# Designing a minibinder for an MftR C-terminal domain-containing protein

The target was the MftR C-terminal domain-containing protein from Arthrobacter cavernae.

Target sequence: MPWGEFVRDTFANRPADEPVWDSLRISYEALLGLSESHGERQKRIMRVLTSTASLRARNLEKHLAWAQMLTPLVAGRLHGMDRQLRALTIVQASLACFDIALTSWADPDENRPPATLLAISFHELKH

Starting binder: PSLNSYFMEFLSESYQEALRYQPGFFNKDELRGLLRILKLAAESPEEREKTEREEKVFREALREMED

All structures and binding outcomes here were computed, and none was measured in an experiment.

## The helices facing target I45 and R58

The first mutant, F7Y/I37H/E43K, was expected to be a far weaker binder than the starting design. Binder F7, on helix 1, had rested against target Q42, I45 and M46, and binder I37, on helix 2, against target I45, V48 and L49. The binder's loop residue E43 had hydrogen-bonded to target Q42. The mutant could not be placed reliably, so its contacts were unknown, but a hydroxyl and an imidazole may have been too polar for this greasy patch.

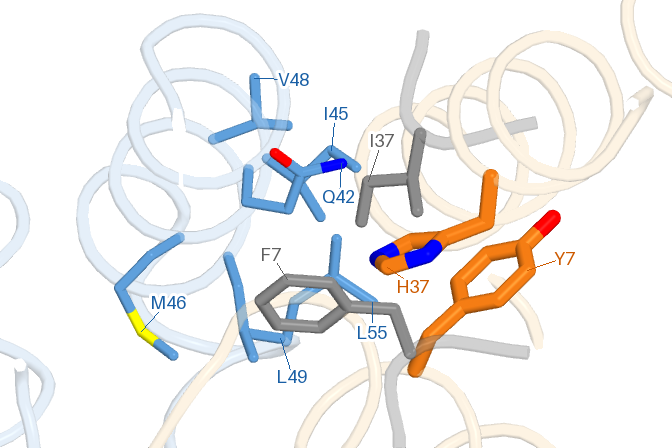
F7Y and I37H overlaid on the earlier pose near target I45, M46, V48 and L49, with old side chains gray, new ones orange and target residues blue. These views use one predicted model apiece and draw its polar contacts as dashes; the text goes by what most predictions agree on, which may be fewer bonds.

F10Y/E30F/L40I also gave a weaker expected binder than the start. Binder F10 had sat among target L49, L55, R58 and N59. On helix 2, E30 had made a hydrogen bond to target S54 and a salt bridge to target R58, while L40 lay against target R44 and I45. No dependable pose emerged. Losing the carboxylate was one plausible cost, inseparable from the other edits.

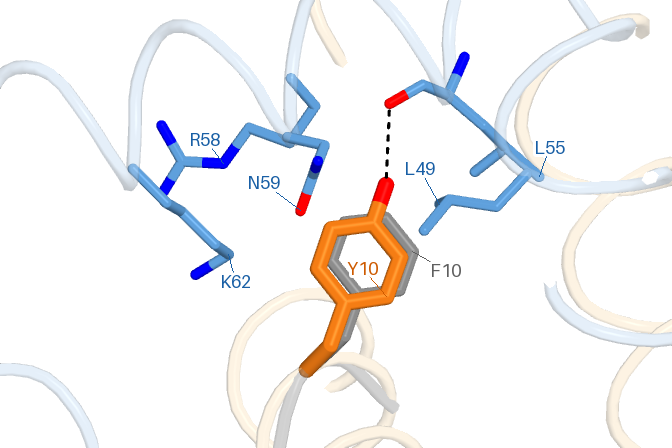
F10Y beside target L49, L55, R58 and N59.

With F7S/E43Y, predicted binding fell far below that of the start, and the binder's position became uncertain. Serine is too small and polar to cover target I45 and M46 as a phenyl ring does, though replacing binder E43, a partner of target Q42, may also have mattered.

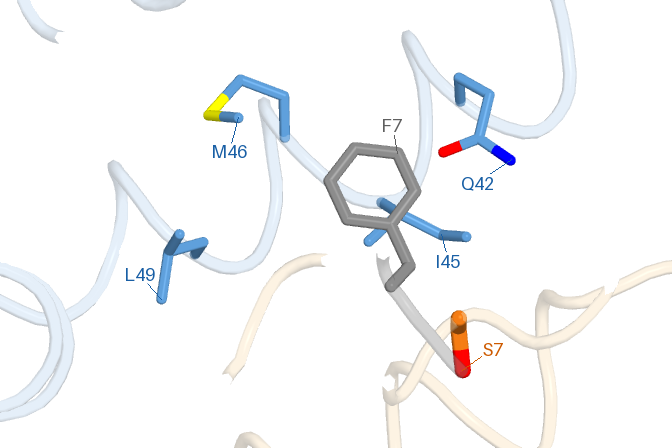
F7S with target Q42, I45, M46 and L49.

E17D/A41L was expected to be a stronger binder and became the best design so far. On helix 1, E17 had only grazed target R58, whereas the shorter D17 formed a salt bridge with it. On helix 2, A41 had scarcely reached target I45, and leucine closed the gap. Binder S2 also gained a backbone hydrogen bond to target W3. A better-placed charge, more buried nonpolar surface or both could explain the gain, and both edits were carried forward.

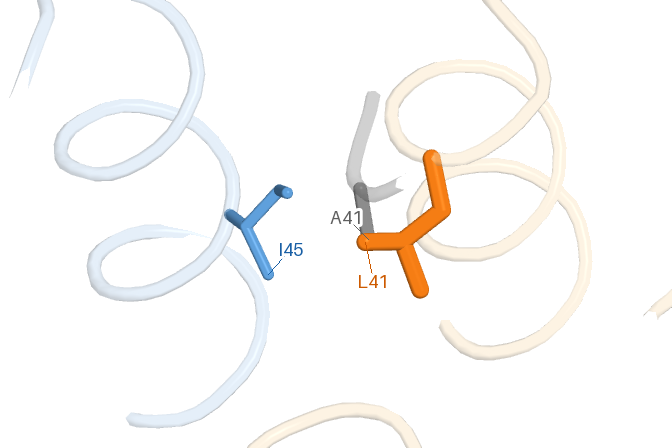
A41L next to target I45.

## Helix 1 and the surface from target W3 to K62

Y6N/F7A was expected to bind far more weakly than the E17D/A41L design. Binder Y6 had lain against target W3, M46 and W66 while hydrogen-bonding to target N59 and H63, and its neighbour F7 had covered target Q42, I45, M46 and L49. Removing both rings probably hollowed out the middle of the interface, and no convincing pose remained.

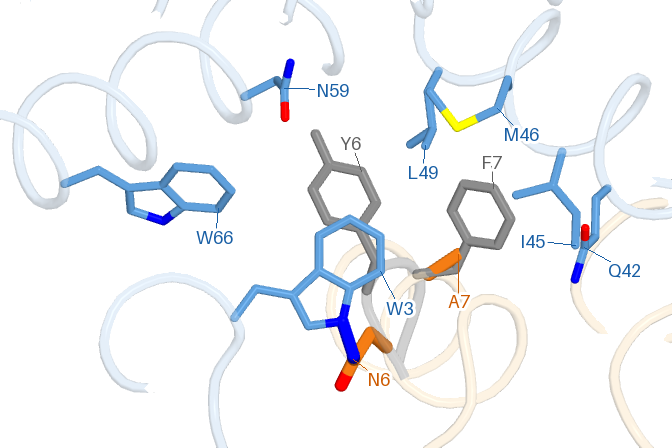
Y6N and F7A among target W3, I45, M46, N59 and W66.

A much weaker binder was also predicted for E9R/F25A/E30R. Binder E9 had paired with target K62 and hydrogen-bonded to the backbone of target W3. Target R58 had held a salt bridge with binder E30 and touched F25 in the binder's loop. The new arrangement was unresolved, but arginines facing these positive residues would presumably turn attraction into repulsion.

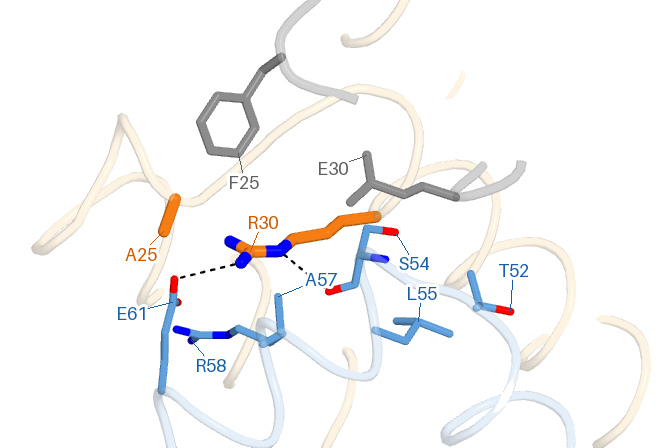
E30R and F25A near target S54, L55 and R58.

The mutant L3F/E9I was expected to be far weaker than the best design so far. Binder L3, at the start of helix 1, had nestled against target W3, H38, Q42 and W105. Isoleucine at binder position 9 could make neither the salt bridge nor the side-chain hydrogen bond of glutamate. That offered a possible reason, although without a trustworthy pose this mutant alone could not separate the edits.

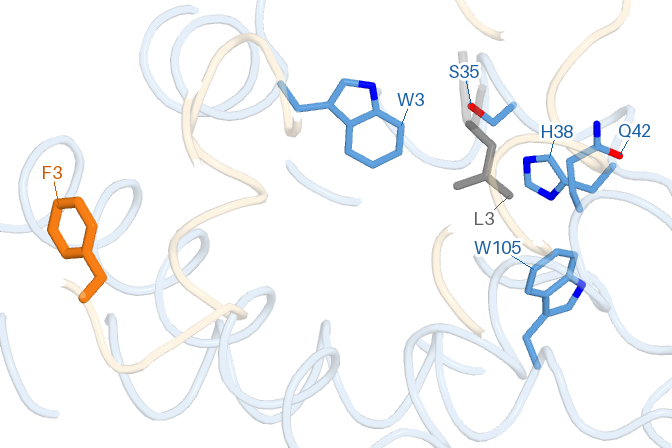
L3F overlaid on the earlier pose, with target W3, H38, Q42 and W105.

F10L/L40K brought a large drop in expected binding and left the complex poorly defined. Leucine lacks the broad face that binder F10 had presented to target L49, L55, R58 and N59. Lysine at binder position 40 would put a positive charge beside target R44, where leucine had offered nonpolar contact. Either might have been costly.

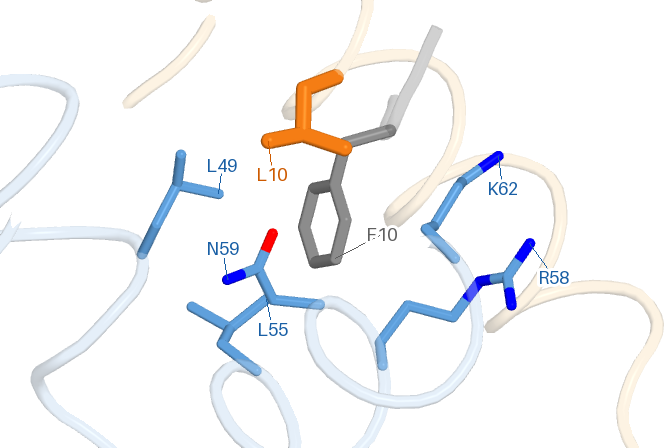
F10L amid target L49, L55, R58 and N59.

Y6F/F10W, too, was expected to be a far weaker binder. Both positions stayed aromatic, yet no reliable pose was found. Phenylalanine lacks the hydroxyl with which binder Y6 could bond to target N59 and H63, and tryptophan may have been too bulky for the space around target L49 and L55. Simply keeping rings at both sites was evidently not enough.

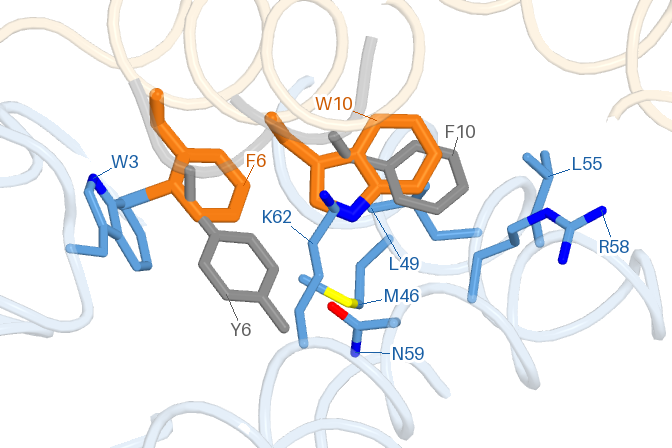
F10W and Y6F with target W3, M46, L49, L55 and N59.

## The binder's N-terminus and target W3

For P1K/F7L, the prediction was a much weaker binder. Binder P1 had tucked against target W3, F6, L31 and L34, a hydrophobic cluster unlikely to welcome a lysine's charge. Leucine kept binder position 7 nonpolar but may have filled it less well than phenylalanine. Neither idea could be checked, since the mutant's placement was uncertain.

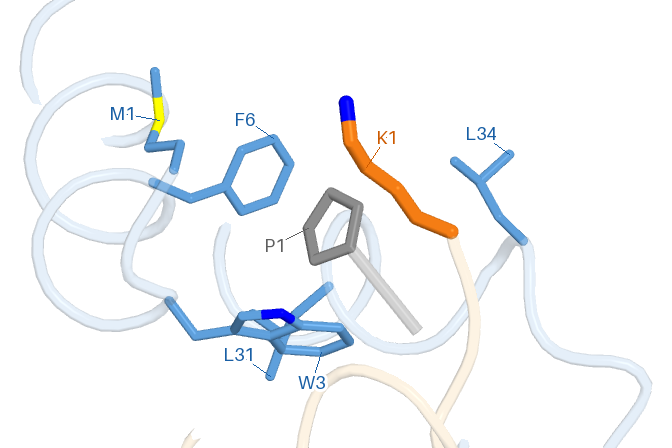
P1K near target W3, F6, L31 and L34.

S2M/S5V/E43Q was expected to bind more weakly than the best design so far. The new binder M2 reached target W3, F6, L31 and L32, but binder P1 lost its hold on target W3, L31 and L34, so methionine appeared mostly to displace its neighbour. Binder V5 touched target W3 and bonded to it through the backbone, where S5 had also made a hydrogen bond. Binder Q43 still lay against target R41, without the salt bridge that E43 had made. The new packing apparently did not repay these losses.

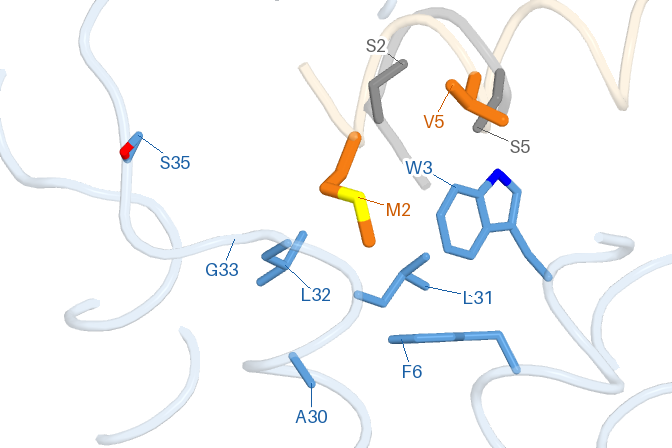
S2M and S5V beside target W3, F6, L31 and L32.

S2L/Y6R/L40K came out as a far weaker expected binder, with no settled pose. Binder S2 had bonded to target W3 through its backbone, which leucine could in principle still do. The likelier costs were trading the ring of binder Y6, beside target W3 and W66, for a flexible cation, and again placing lysine near target R44.

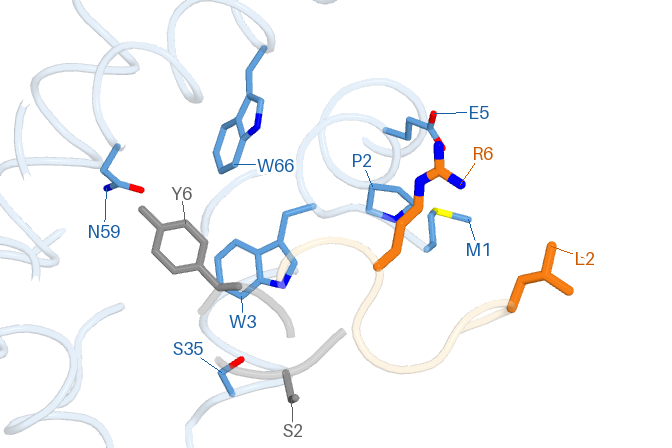
Y6R and S2L overlaid on the earlier pose, with target P2, W3, N59 and W66.

L3F/K28A/A42P was predicted to bind more strongly, and all three edits entered the best design so far. Binder F3 kept leucine's contacts with target W3, Q42 and W105 and extended to target L102 and P114, suggesting a pocket with room for a ring. In the loop after helix 2, P42 made a backbone hydrogen bond to target R41, where alanine had made no lasting contact. Binder position 28 had no persistent partner before or after. Elsewhere, target K62 gained a backbone hydrogen bond with binder Y6 and lost its contact with binder E13. No single edit could claim the gain, but the result pointed to E9I as the likelier problem in L3F/E9I.

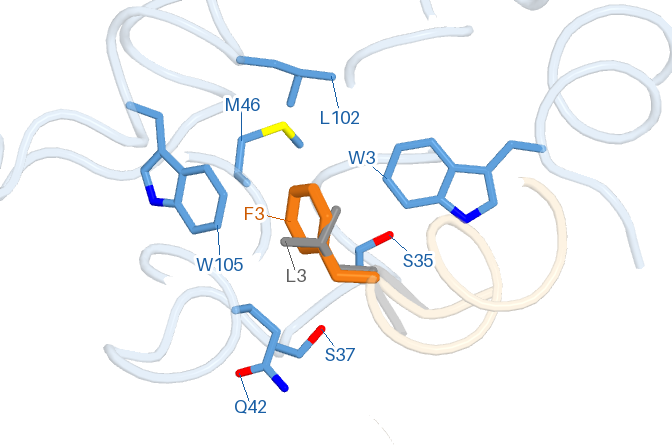
L3F among target W3, Q42, L102 and W105.

Against this new design, F3W/E9A was expected to be a far weaker binder. An indole may have overfilled the pocket by target L102 and W105, while alanine removed the carboxylate that had linked binder position 9 to target K62 and the backbone of target W3. There was no credible pose to distinguish these explanations.

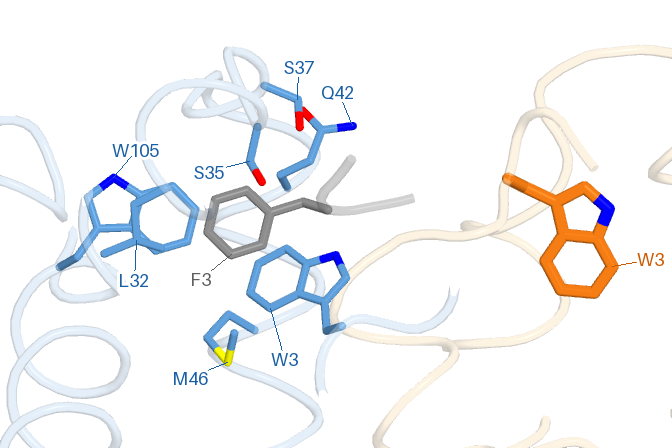
The binder's F3W edit overlaid on the earlier pose, near target W3, Q42, M46 and W105.

## The flanks around target Q42, R44 and R58

N4D/S14A/E66L sharply weakened expected binding and gave no clear placement. Of the original residues, only binder N4 had a steady partner, through a hydrogen bond to target Q42. Neither S14 on helix 1 nor E66 on helix 3 had one. Aspartate adds charge and lacks asparagine's side-chain donor, which might have mattered, but the contacts did not readily explain so large a loss.

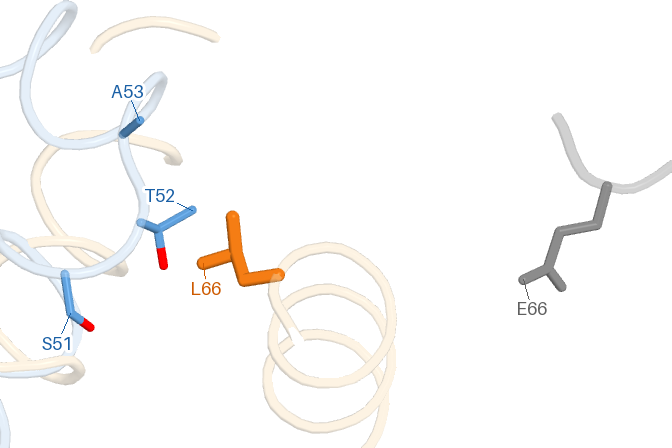
E66L overlaid on the earlier pose, with target S51, T52 and A53.

S14A/F26L/K39E was expected to be a weaker binder than the best design so far. The binder's loop residue F26 had leaned on target R58, which L26 and A14 only brushed, and binder position 39 remained without a regular partner. Binder F25 also lost contact with target R58. Binder Y6 lost its contact with target M46 and its bond to target K62, although binder E9 gained packing there. The smaller side chain may have loosened the loop's fit against the arginine.

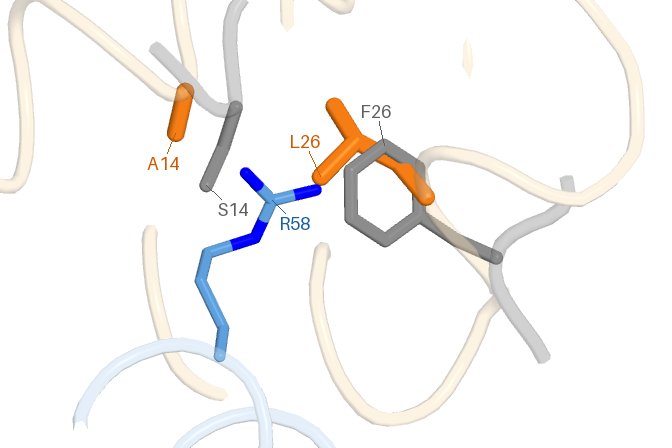
F26L and S14A around target R58.

F26L/L40M was predicted to be a much weaker binder, and its pose was undetermined. Besides again removing a ring from beside target R58, it replaced binder L40, which had rested on target R44 and I45 and made a backbone hydrogen bond to target R41. Methionine is hydrophobic but more flexible, so leucine's shape may have mattered.

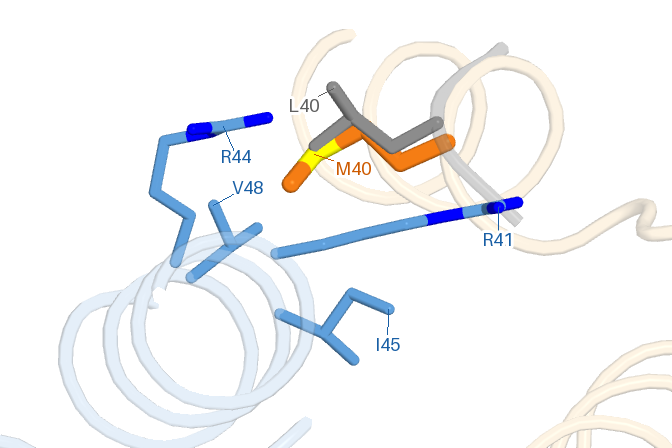
L40M beside target R41, R44, I45 and V48.

S14A/T51L was expected to be a stronger binder, and both edits were kept. Binder A14 now settled against target R58, and binder E13 regained contact with target K62. In exchange, binder F25 and F26 left target R58, and binder Y6 lost its backbone bond to target K62. Alanine favours helices and can lie along an arginine's aliphatic stem, but L51 on helix 3, which like threonine made no steady target contact, could have helped through the fold. S14A had also appeared in two mutants with weaker predicted binding, so the accompanying edits evidently mattered.

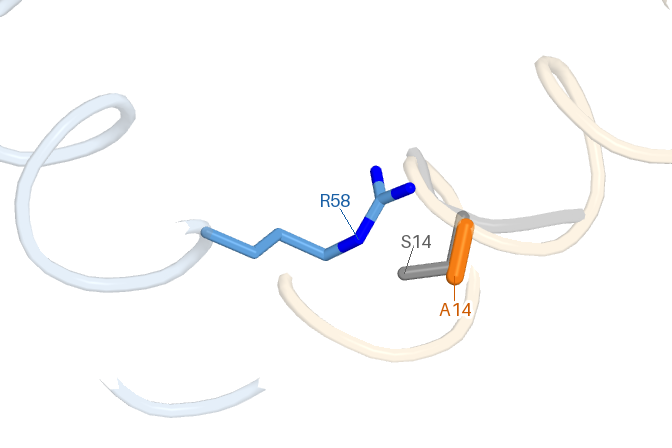
S14A next to target R58.

## The whole interface

The best design overall carried L3F/S14A/E17D/K28A/A41L/A42P/T51L and was expected to be a far stronger binder than the start, with a confidently modelled interface.

Final binder: PSFNSYFMEFLSEAYQDALRYQPGFFNADELRGLLRILKLLPESPEEREKLEREEKVFREALREMED

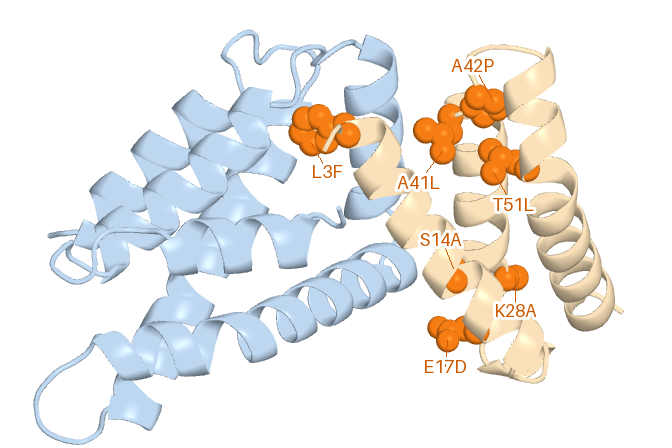
The whole final complex, with the target pale blue, the binder pale orange and side chains that differ from the start as orange spheres.

The predictions favoured an aromatic face on binder helix 1: F3 in the pocket by target L102 and W105, Y6 against target W3 and W66 with hydrogen bonds to target N59 and H63, F7 over target I45 and M46, and F10 by target L49 and L55. Binder P1 covered the hydrophobic cluster around target F6, and binder L34, I37, L40 and L41 supplied aliphatic packing along target I45, V48 and L55.

Around that core, they favoured acids facing the target's positive charges, with binder E9 at target K62 and binder D17 and E30 at target R58. The best design also kept an amide at binder position 4 for target Q42 and had a small alanine at position 14. Because every mutant combined edits, the evidence on individual positions was indirect. The predictions nevertheless argued against changing the rings at binder positions 6, 7 and 10, enlarging position 3 to tryptophan, removing the acids at 9 and 30, replacing L40, shrinking F26, or putting polar or charged groups on the hydrophobic face.